# Mutations in a nanobody against an acyl carrier protein

The target is an acyl carrier protein from Alphaproteobacteria, possibly one domain of a longer protein.

Target sequence: MTTPLTDAETLRAWLKSYISAVLDLEADTVSTAVPFDSYGLDSVEAVIMAGVMEEEFSIRIDPTMVFEDPSIDGLVKALQGAGLVR

The binder is a nanobody, numbered here sequentially along the chain rather than by an antibody scheme.

Starting nanobody sequence: QVQLVESGGGLVQSGDSLRLSCTASGRTFNLLIMGWYRQAPGKRRELVADIVISGYTRYADSVKGRFTISRDNTKDTVYLQMNSLKPEDTAVYYCNAYEYRINLQYWGKGTQVTVSS

Predicted starting complex, target first:
């Protein structure tokens, strides 16, 4: 049995919402194009986020993938390339 | 459990270099992030630098261009090369490691770095 893949737009919205909640920011002020540390998400928090995303979307993520291109857009692109997001 | 042992601290003059080492032992196979924090008297502990097992690095603004973090995954050892030291760098430097999945952080006992003018 396979679970339908989450689309990129859904994943971007989720990531913006998650980051804004964790950092107490307005969601629409979280840019998808800038590095995570630009708005204060540290390395450990980014790895924890990857774990929460695994549970939310029922996918398995190599945690180092978060750091390949460490932005929302970069992470979504990496997950699409791995066949985990459409 | 994981034990972290630091070495390489000491007393140096302004402009000198030091290299800190920290070796992890025990169950070390999931130490995703290792790094260095420092605490000066009367100040909060602050991140100096960290490094992910993949090689991704991050530095505090106050040390960029002067300090370099590196990691030897075959020896479970993280290094901090500290160049162009300033009196403001005087602190106890603590090794830190983050174990993925169980979300535990481990801390060394600290090593003193003192930079005189």
């Amino acid at each position: 049995m396979t679970t339908p893949l989450t689309d990129a737009e859904t994943l971007r919205a989720w990531l913006k919402s998650y980051i804004s909640a964790v950092l107490d920011l307005e969601a629409d002020t979280v840019s998808t194009a800038v590095p995570f540390d630009s708005y204060g998400l540290d390395s450990v928090e980014a790895v924890i986020m990857a774990g929460v995303m695994e549970e939310e979307f029922s996918i398995r993520i190599d945690p180092t993938m978060v750091f390949e291109d460490p932005s929302i857009d970069g992470l979504v692109k990496a997950l699409q390339g791995a066949g985990l997001v459409r | 459990q994981v034990q972290l042992v630091e070495s390489g601290g000491g007393l140096v003059q302004s402009g000198d270099s030091l290299r800190l080492s920290c070796t992890a032992s025990g169950r070390t196979f999931n130490l995703l992030i290792m790094g260095w924090y420092r605490q000066a008297p009367g100040k909060r502990r602050e991140l100096v630098a960290d490094i992910v097992i993949s090689g991704y690095t991050r530095y505090a603004d106050s040390v960029k261009g002067r300090f370099t973090i590196s990691r030897d995954n075959t020896k479970d050892t993280v290094y901090l090369q500290m160049n162009s030291l300033k009196p403001e760098d005087t602190a106890v430097y603590y090794c830190n490691a983050y174990e993925y999945r169980i979300n535990l952080q481990y801390w060394g006992k600290g090593t003193q770095v003192t930079v005189s003018s």

Every structure and every effect on binding described below was computed, not measured, and any of them could be mistaken.

1. The first trial put glycine in place of Asp50, in the nanobody's CDR2. The starting design had no reliably predicted placement on the target, so what Asp50 touched at this stage could not be said. The mutation was computed to be unfavorable, and Asp50 was kept. The variant had no trustworthy placement either, so the contacts offer no explanation. One tentative thought is that glycine, having no side chain, removed both a charge and a hydrogen-bonding group.

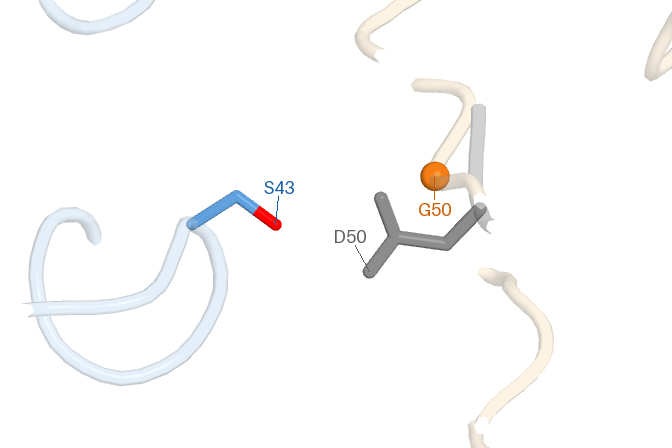
Glycine in place of Asp50 on the nanobody, with the old side chain in gray, the new one in orange and the target's Ser43 in blue. Dashes in these pictures mark polar contacts in a single prediction; the description keeps to bonds found in a majority of the models.

2. Trial 2 changed two neighbors in CDR1, with isoleucine in place of Leu32 and valine in place of Ile33. The contacts of the old residues were again unknown, for want of a dependable model. Together the mutations were expected to enhance affinity, and both were carried forward. In the new model, Ile32 packed against the target's Val47 and Pro63, while Val33 lay against Ser43 and Val44. Nonpolar side chains suit such a surface, but the residues they replaced were nonpolar too, so the contacts do not explain why this pair did better.

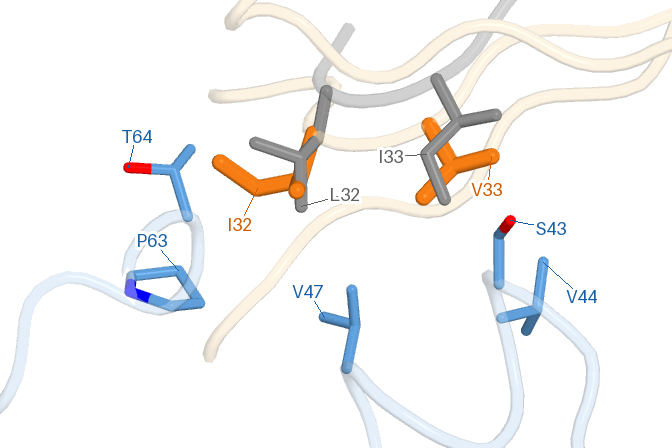
Isoleucine in place of Leu32 and valine in place of Ile33, with the target's Ser43, Val44, Val47, Pro63 and Thr64.

3. Trial 3 moved to CDR3, with tyrosine in place of Asn96 and phenylalanine in place of Tyr98. In the working design, Asn96 made only marginal contact with the target's Val44, whereas Tyr98 packed against Val44, Val47 and Ile48. The pair was computed to be neutral, leaving predicted affinity about where it was, and neither mutation was kept. Tyr96 now packed against Val44, and Phe98 held all three of the contacts Tyr98 had made. Phenylalanine keeps the aromatic ring and loses only the hydroxyl, which may be why so little changed, though two small opposing effects could also have cancelled.

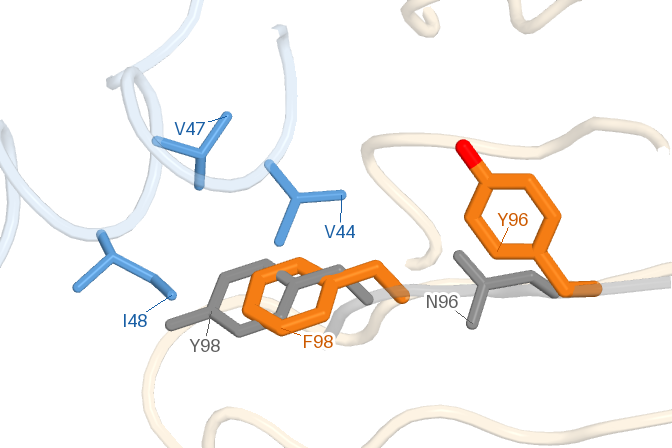
Tyrosine in place of Asn96 and phenylalanine in place of Tyr98, with the target's Val44, Val47 and Ile48.

4. Trial 4 made a single mutation in CDR2, serine in place of Arg58. The arginine had packed against the target's Asp42, with no salt bridge seen in the model. The change was computed to be strongly favorable, and Ser58 joined the working design. The new serine formed a hydrogen bond with the target's Ser43. A short polar side chain probably suits this spot better than a long charged one, although one hydrogen bond seems a modest basis for so large a predicted gain.

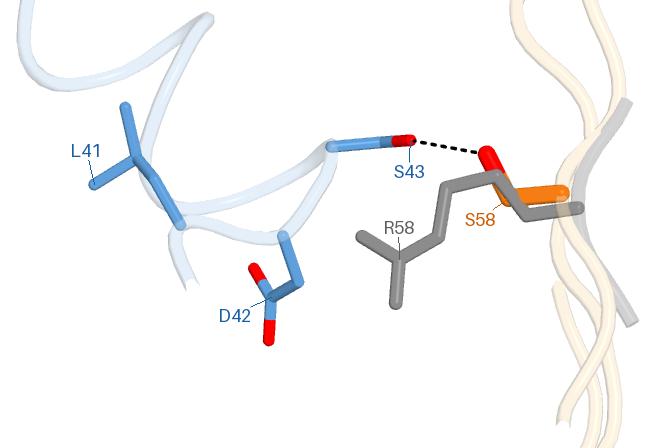
Serine in place of Arg58, with the target's Leu41, Asp42 and Ser43.

5. Trial 5 paired valine in place of Ile32, in CDR1, with tryptophan in place of Asn103, in CDR3. Ile32 packed against the target's Val47 and Pro63, while Asn103 had no lasting contact with the target. The two mutations together were expected to enhance affinity, and both were retained. Val32 kept the contacts of its predecessor. Trp103 packed against Ile48, Gly51 and Val52, and elsewhere Tyr100 gained a hydrogen bond to the backbone of Ile61 and Gln105 came to rest on Val44. The large aromatic surface of tryptophan is a plausible source of the gain, but the pair was not separated.

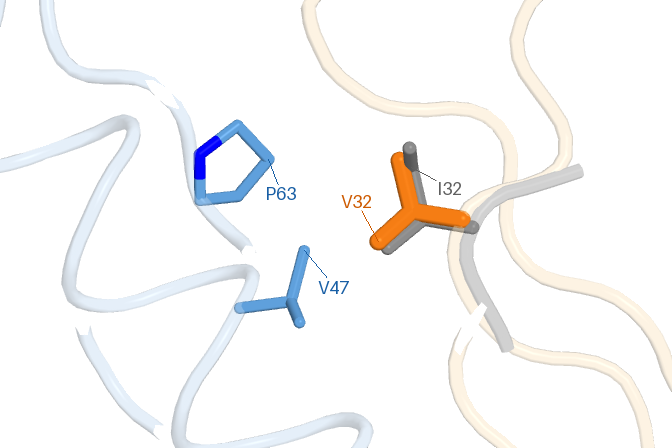
Valine in place of Ile32, with the target's Val47 and Pro63.

6. Trial 6 combined glutamine in place of Val52, in CDR2, with methionine in place of Arg101, in CDR3. Val52 packed against the target's Phe67. Arg101 formed a salt bridge with Glu54, hydrogen-bonded to the backbone of Ile61 and packed against Arg60, whose like charge lay close by. The combination was computed to be strongly unfavorable, and the working design stood. No dependable model of the variant emerged, so its contacts cannot be read. Glutamine is polar where a nonpolar residue had met Phe67, and methionine cannot form a salt bridge; either loss, or both, may have mattered.

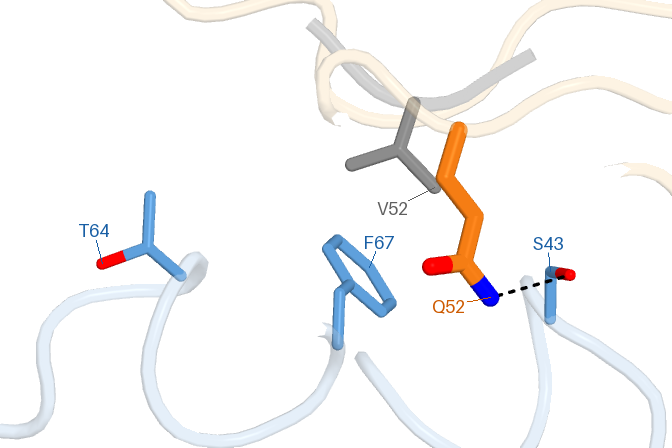
Glutamine in place of Val52, with the target's Ser43, Thr64 and Phe67.

7. In trial 7, tryptophan took the place of Ser54, in CDR2, and aspartate the place of Tyr98, in CDR3. Ser54 packed against the target's Thr64, and Tyr98 against Val44, Val47 and Ile48. This pair was expected to reduce affinity greatly and was dropped. The prediction no longer gave a reliable placement. A charged aspartate is poorly suited to three nonpolar target residues, which is a likely part of the trouble, but the bulky Trp54 was present as well and its share is unknown.

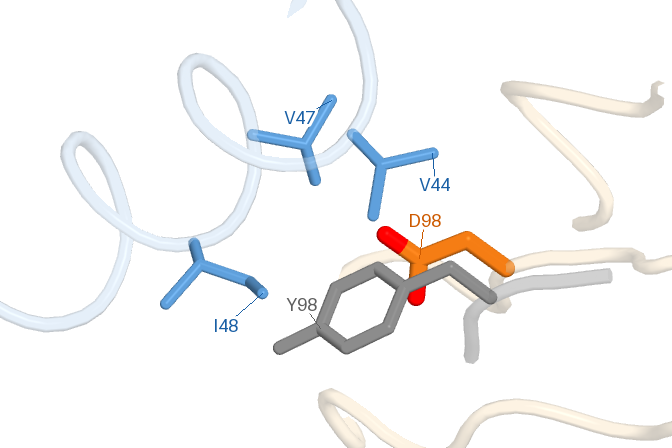
Aspartate in place of Tyr98, with the target's Val44, Val47 and Ile48.

8. Trial 8 introduced leucine in place of Val32 and valine in place of Arg101. Val32 packed against the target's Val47 and Pro63; Arg101 had its salt bridge with Glu54, its hydrogen bond to the backbone of Ile61 and its packing on Arg60. Together the changes were computed to be strongly unfavorable, and neither was adopted. Leu32 made the same contacts as Val32, but Val101 had no lasting hold on the target. Val33 also lost its contact with Val47, and Tyr100 its packing on Ala50 and Glu54. The missing charge at position 101 is the more visible loss, though leucine cannot be cleared of blame.

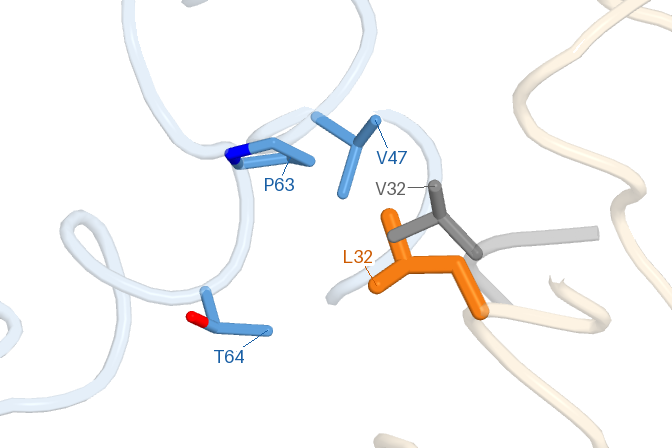
Leucine in place of Val32, with the target's Val47, Pro63 and Thr64.

9. Trial 9 placed methionine in place of Val33 and tyrosine in place of Trp103. Val33 packed against the target's Ser43, Val44 and Val47, and Trp103 against Ile48, Gly51 and Val52. The result was expected to be a large reduction in affinity, so the working design was unchanged. The variant could not be placed on the target with any confidence. Tyrosine is aromatic but smaller and more polar than tryptophan, and methionine is longer than valine; the contacts do not show which difference counted.

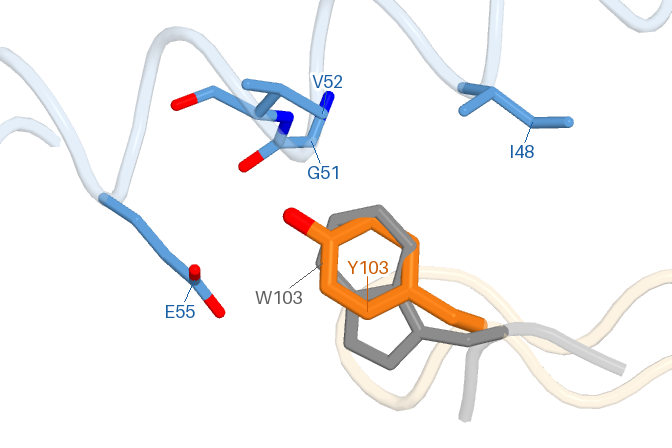
Tyrosine in place of Trp103, with the target's Ile48, Gly51, Val52 and Glu55.

10. Trial 10 joined leucine in place of Val52 to phenylalanine in place of Tyr98. Val52 lay against the target's Phe67, and Tyr98 covered Val44, Val47 and Ile48. The pair was computed to be strongly unfavorable and was not kept. Again there was no trustworthy model to inspect. Both replacements are nonpolar and close in character to the originals, so simple chemistry does not account for the size of the drop. Phenylalanine at 98 had also been part of the neutral pair in trial 3, which makes it hard to blame on its own.

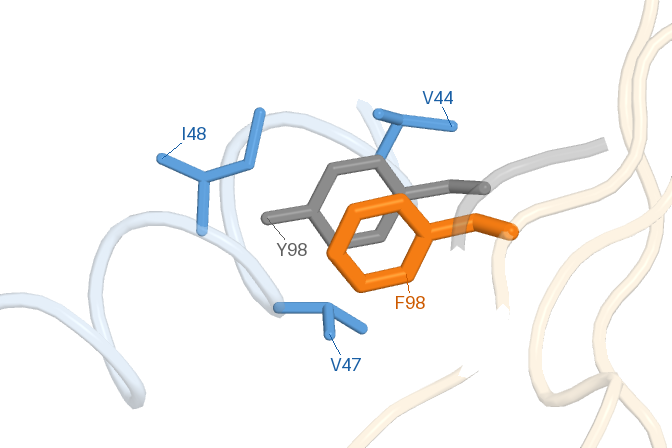
Phenylalanine in place of Tyr98, with the target's Val44, Val47 and Ile48.

11. Trial 11 tested isoleucine in place of Val33 along with valine in place of Arg101. Val33 packed against the target's Ser43, Val44 and Val47, and Arg101 made its salt bridge with Glu54 and its hydrogen bond to the backbone of Ile61, beside Arg60. This combination was expected to reduce affinity greatly, and both mutations were left out. Ile33 preserved every contact of Val33, while Val101 had no stable contact. Tyr100 exchanged its hydrogen bond to the backbone of Ile61 for one to the backbone of Gly51, and Gln105 lost its packing on Val44. Loss of the arginine's charge is a reasonable suspect, but it was not tested alone.

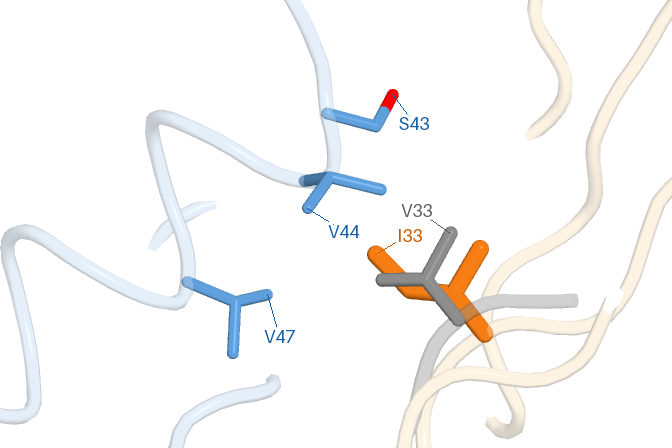
Isoleucine in place of Val33, with the target's Ser43, Val44 and Val47.

12. Trial 12 set leucine in place of Val32 and valine in place of Trp103. Val32 rested on the target's Val47 and Pro63, and Trp103 on Ile48, Gly51 and Val52. Jointly they were computed to be strongly unfavorable, and the working design stayed as it was. Leu32 again reproduced the contacts of Val32, but Val103 reached nothing steadily. Tyr100 also lost its packing on Ala50 and Glu54 and its hydrogen bond to the backbone of Ile61. Valine is probably too small to replace the tryptophan's broad aromatic surface, with the caveat that Leu32 came along with it.

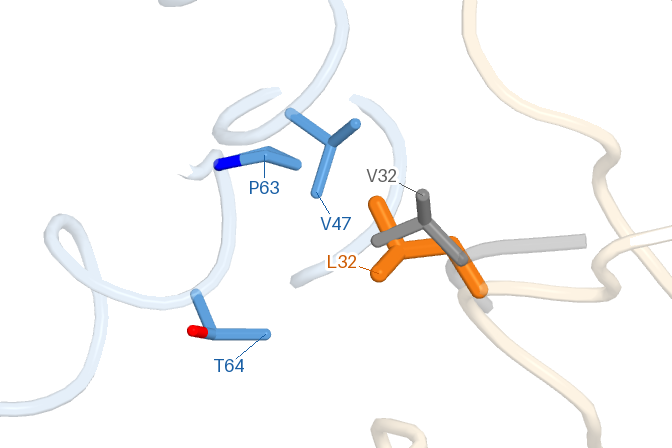
Leucine in place of Val32, with the target's Val47, Pro63 and Thr64.

13. Trial 13 returned to position 50 with a single mutation, tyrosine in place of Asp50. In the working design this aspartate formed a hydrogen bond with the target's Ser43. The mutation was expected to reduce affinity by a large margin, and Asp50 remained. The variant gave no reliable placement, so new contacts cannot be described. Tyrosine is much bulkier than aspartate and lacks its negative charge, and either difference could make it a poor substitute beside Ser43.

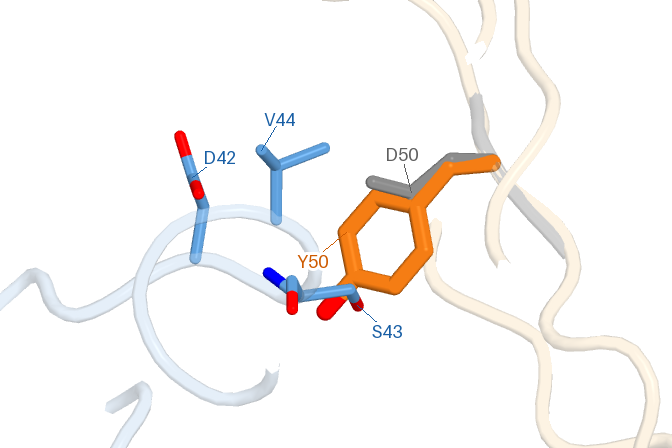
Tyrosine in place of Asp50, laid onto the earlier design's pose, with the target's Asp42, Ser43 and Val44.

14. Trial 14 used serine in place of Asn96 and arginine in place of Tyr100, both in CDR3. Asn96 made slight contact with the target's Val44. Tyr100 packed against Val47, Ala50, Gly51, Glu54 and Pro63, and hydrogen-bonded to Glu54 and to the backbone of Ile61. The pair was computed to be strongly unfavorable and was rejected. Arg100 formed a salt bridge with Glu54 and kept the bond to the Ile61 backbone, but packed only on Val47 and Pro63; Ser96 had no steady contact. Arg101 lost its own salt bridge with Glu54, Ser58 its hydrogen bond to Ser43, and Val33 its contact with Val47. The new charge apparently did not make up for the lost aromatic packing.

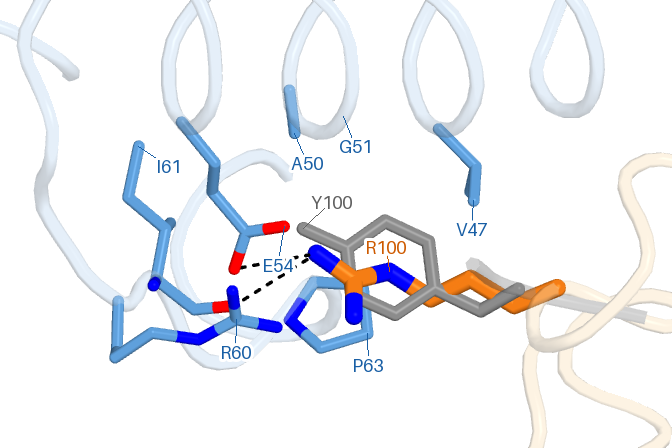
Arginine in place of Tyr100, with the target's Val47, Ala50, Gly51, Glu54, Arg60, Ile61 and Pro63.

15. Trial 15 made one change in CDR2, glycine in place of Tyr56. The tyrosine packed against the target's Phe67 and Pro70. Its removal was expected to reduce affinity greatly, and Tyr56 was retained. Gly56 had no lasting contact, and the hydrogen bond from Ser58 to Ser43 and the packing of Gln105 on Val44 disappeared too. With no side chain, glycine could not replace the aromatic contact with Phe67 and Pro70, which is the likeliest reason for the loss.

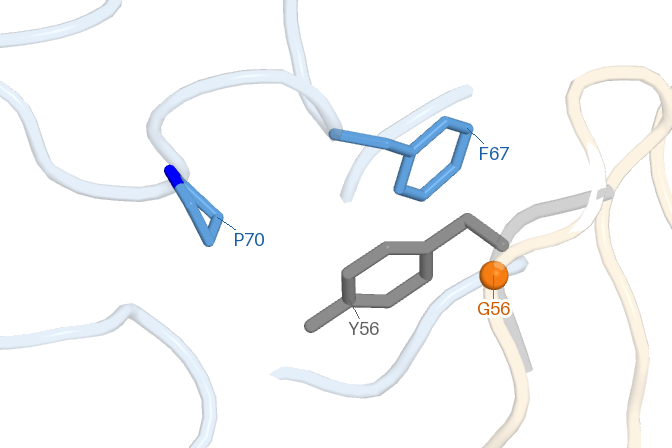
Glycine in place of Tyr56, with the target's Phe67 and Pro70.

16. Trial 16 brought histidine in place of Asn96 together with leucine in place of Tyr100. Asn96 only grazed the target's Val44, while Tyr100 made its broad set of contacts from Val47 to Pro63, with hydrogen bonds to Glu54 and the Ile61 backbone. These mutations were computed to be strongly unfavorable, and neither was carried forward. The variant had no dependable model. Leucine is nonpolar but cannot form the tyrosine's side-chain hydrogen bonds, which may explain part of the drop; the effect of His96 cannot be separated.

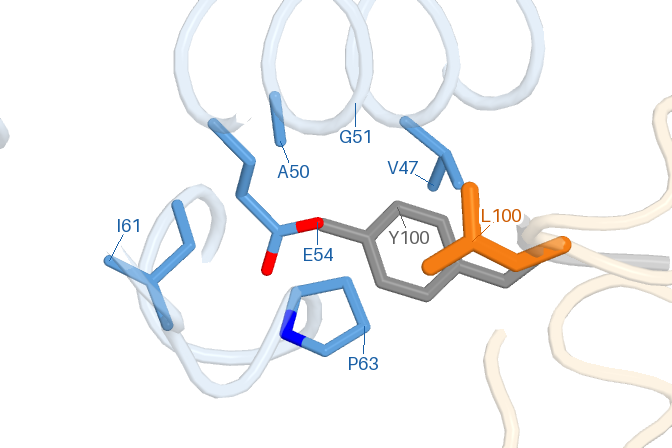
Leucine in place of Tyr100, with the target's Val47, Ala50, Gly51, Glu54, Ile61 and Pro63.

17. Trial 17 changed position 100 alone, with valine in place of Tyr100. The tyrosine's role was as before: packing on Val47, Ala50, Gly51, Glu54 and Pro63, plus hydrogen bonds to Glu54 and to the backbone of Ile61. The mutation was expected to reduce affinity greatly, and Tyr100 stayed. Val100 still packed on Val47 and Pro63 but lost the other contacts and both hydrogen bonds, and Val33 no longer touched Val47. Valine is smaller and cannot hydrogen-bond through its side chain, which fits the result.

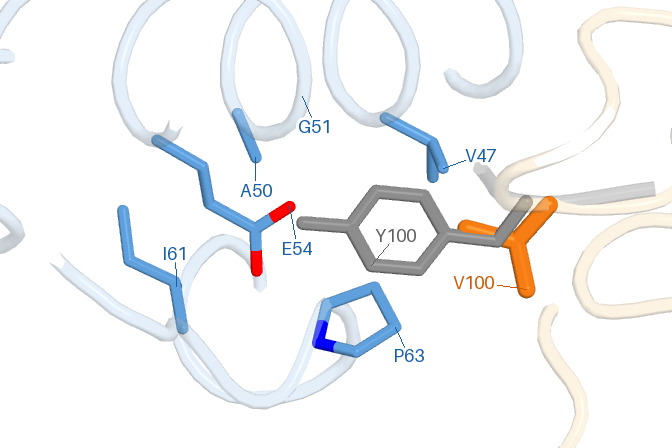
Valine in place of Tyr100, with the target's Val47, Ala50, Gly51, Glu54, Ile61 and Pro63.

The best design overall was the one reached in trial 5. It differs from the start by Val32, Val33, Ser58 and Trp103, has a confidently predicted interface, and is expected to bind far better than the starting design.

Final nanobody sequence: QVQLVESGGGLVQSGDSLRLSCTASGRTFNLVVMGWYRQAPGKRRELVADIVISGYTSYADSVKGRFTISRDNTKDTVYLQMNSLKPEDTAVYYCNAYEYRIWLQYWGKGTQVTVSS

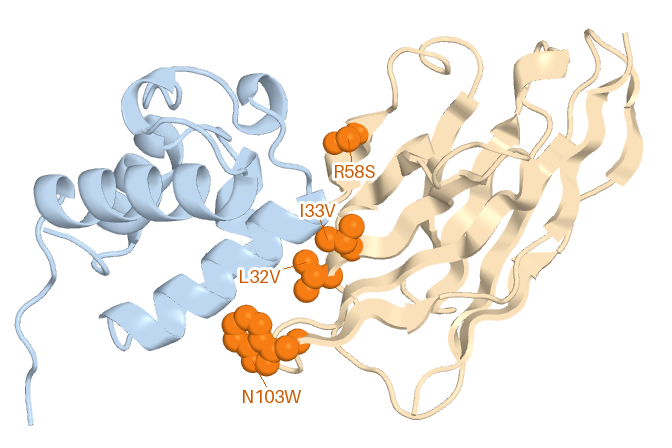
The whole final complex, with the target in pale blue, the nanobody in pale orange and the side chains that differ from the start shown as orange spheres.

The predictions favor a binder that covers the nonpolar helical surface around the target's Val44, Val47, Ile48 and Gly51 while meeting the polar and charged groups at its edges. The clearest evidence is at position 100 of the nanobody, where tyrosine both packs widely and hydrogen-bonds to Glu54 and the Ile61 backbone. Valine alone was predicted to be much worse there, and arginine and leucine also did badly, each with a second mutation present. Tyr56 likewise appears to matter for its aromatic contact with Phe67 and Pro70, since glycine alone was costly.

Near Ser43, the predictions favor small or short polar side chains. Serine was much better than arginine at position 58, and aspartate at 50 was preferred to both glycine and tyrosine, each tested singly.

Other lessons are less certain because the mutations came in pairs. Arg101 seems worth keeping for its salt bridge with Glu54, despite the nearby Arg60: every pair that replaced it with methionine or valine was predicted to be much worse. A large aromatic residue looks right at 103, where tryptophan arrived in a favorable pair and both pairs that removed it failed badly. An aromatic residue also suits position 98, facing Val44, Val47 and Ile48, while aspartate there is best avoided. Whether tyrosine is better than phenylalanine at 98 remains open, as the phenylalanine pairs gave different results.

Positions 32 and 33 call for compact nonpolar side chains against Val47, Pro63 and Val44. Valine is the present choice at both, but leucine at 32 and isoleucine at 33 kept the same contacts, so their part in the failed pairs is unclear. Val52, against Phe67, is also best left alone for now, although neither of its replacements was tested by itself. Overall, the predictions advise against trimming the aromatic residues, giving up the charge at 101, or placing bulk beside Ser43.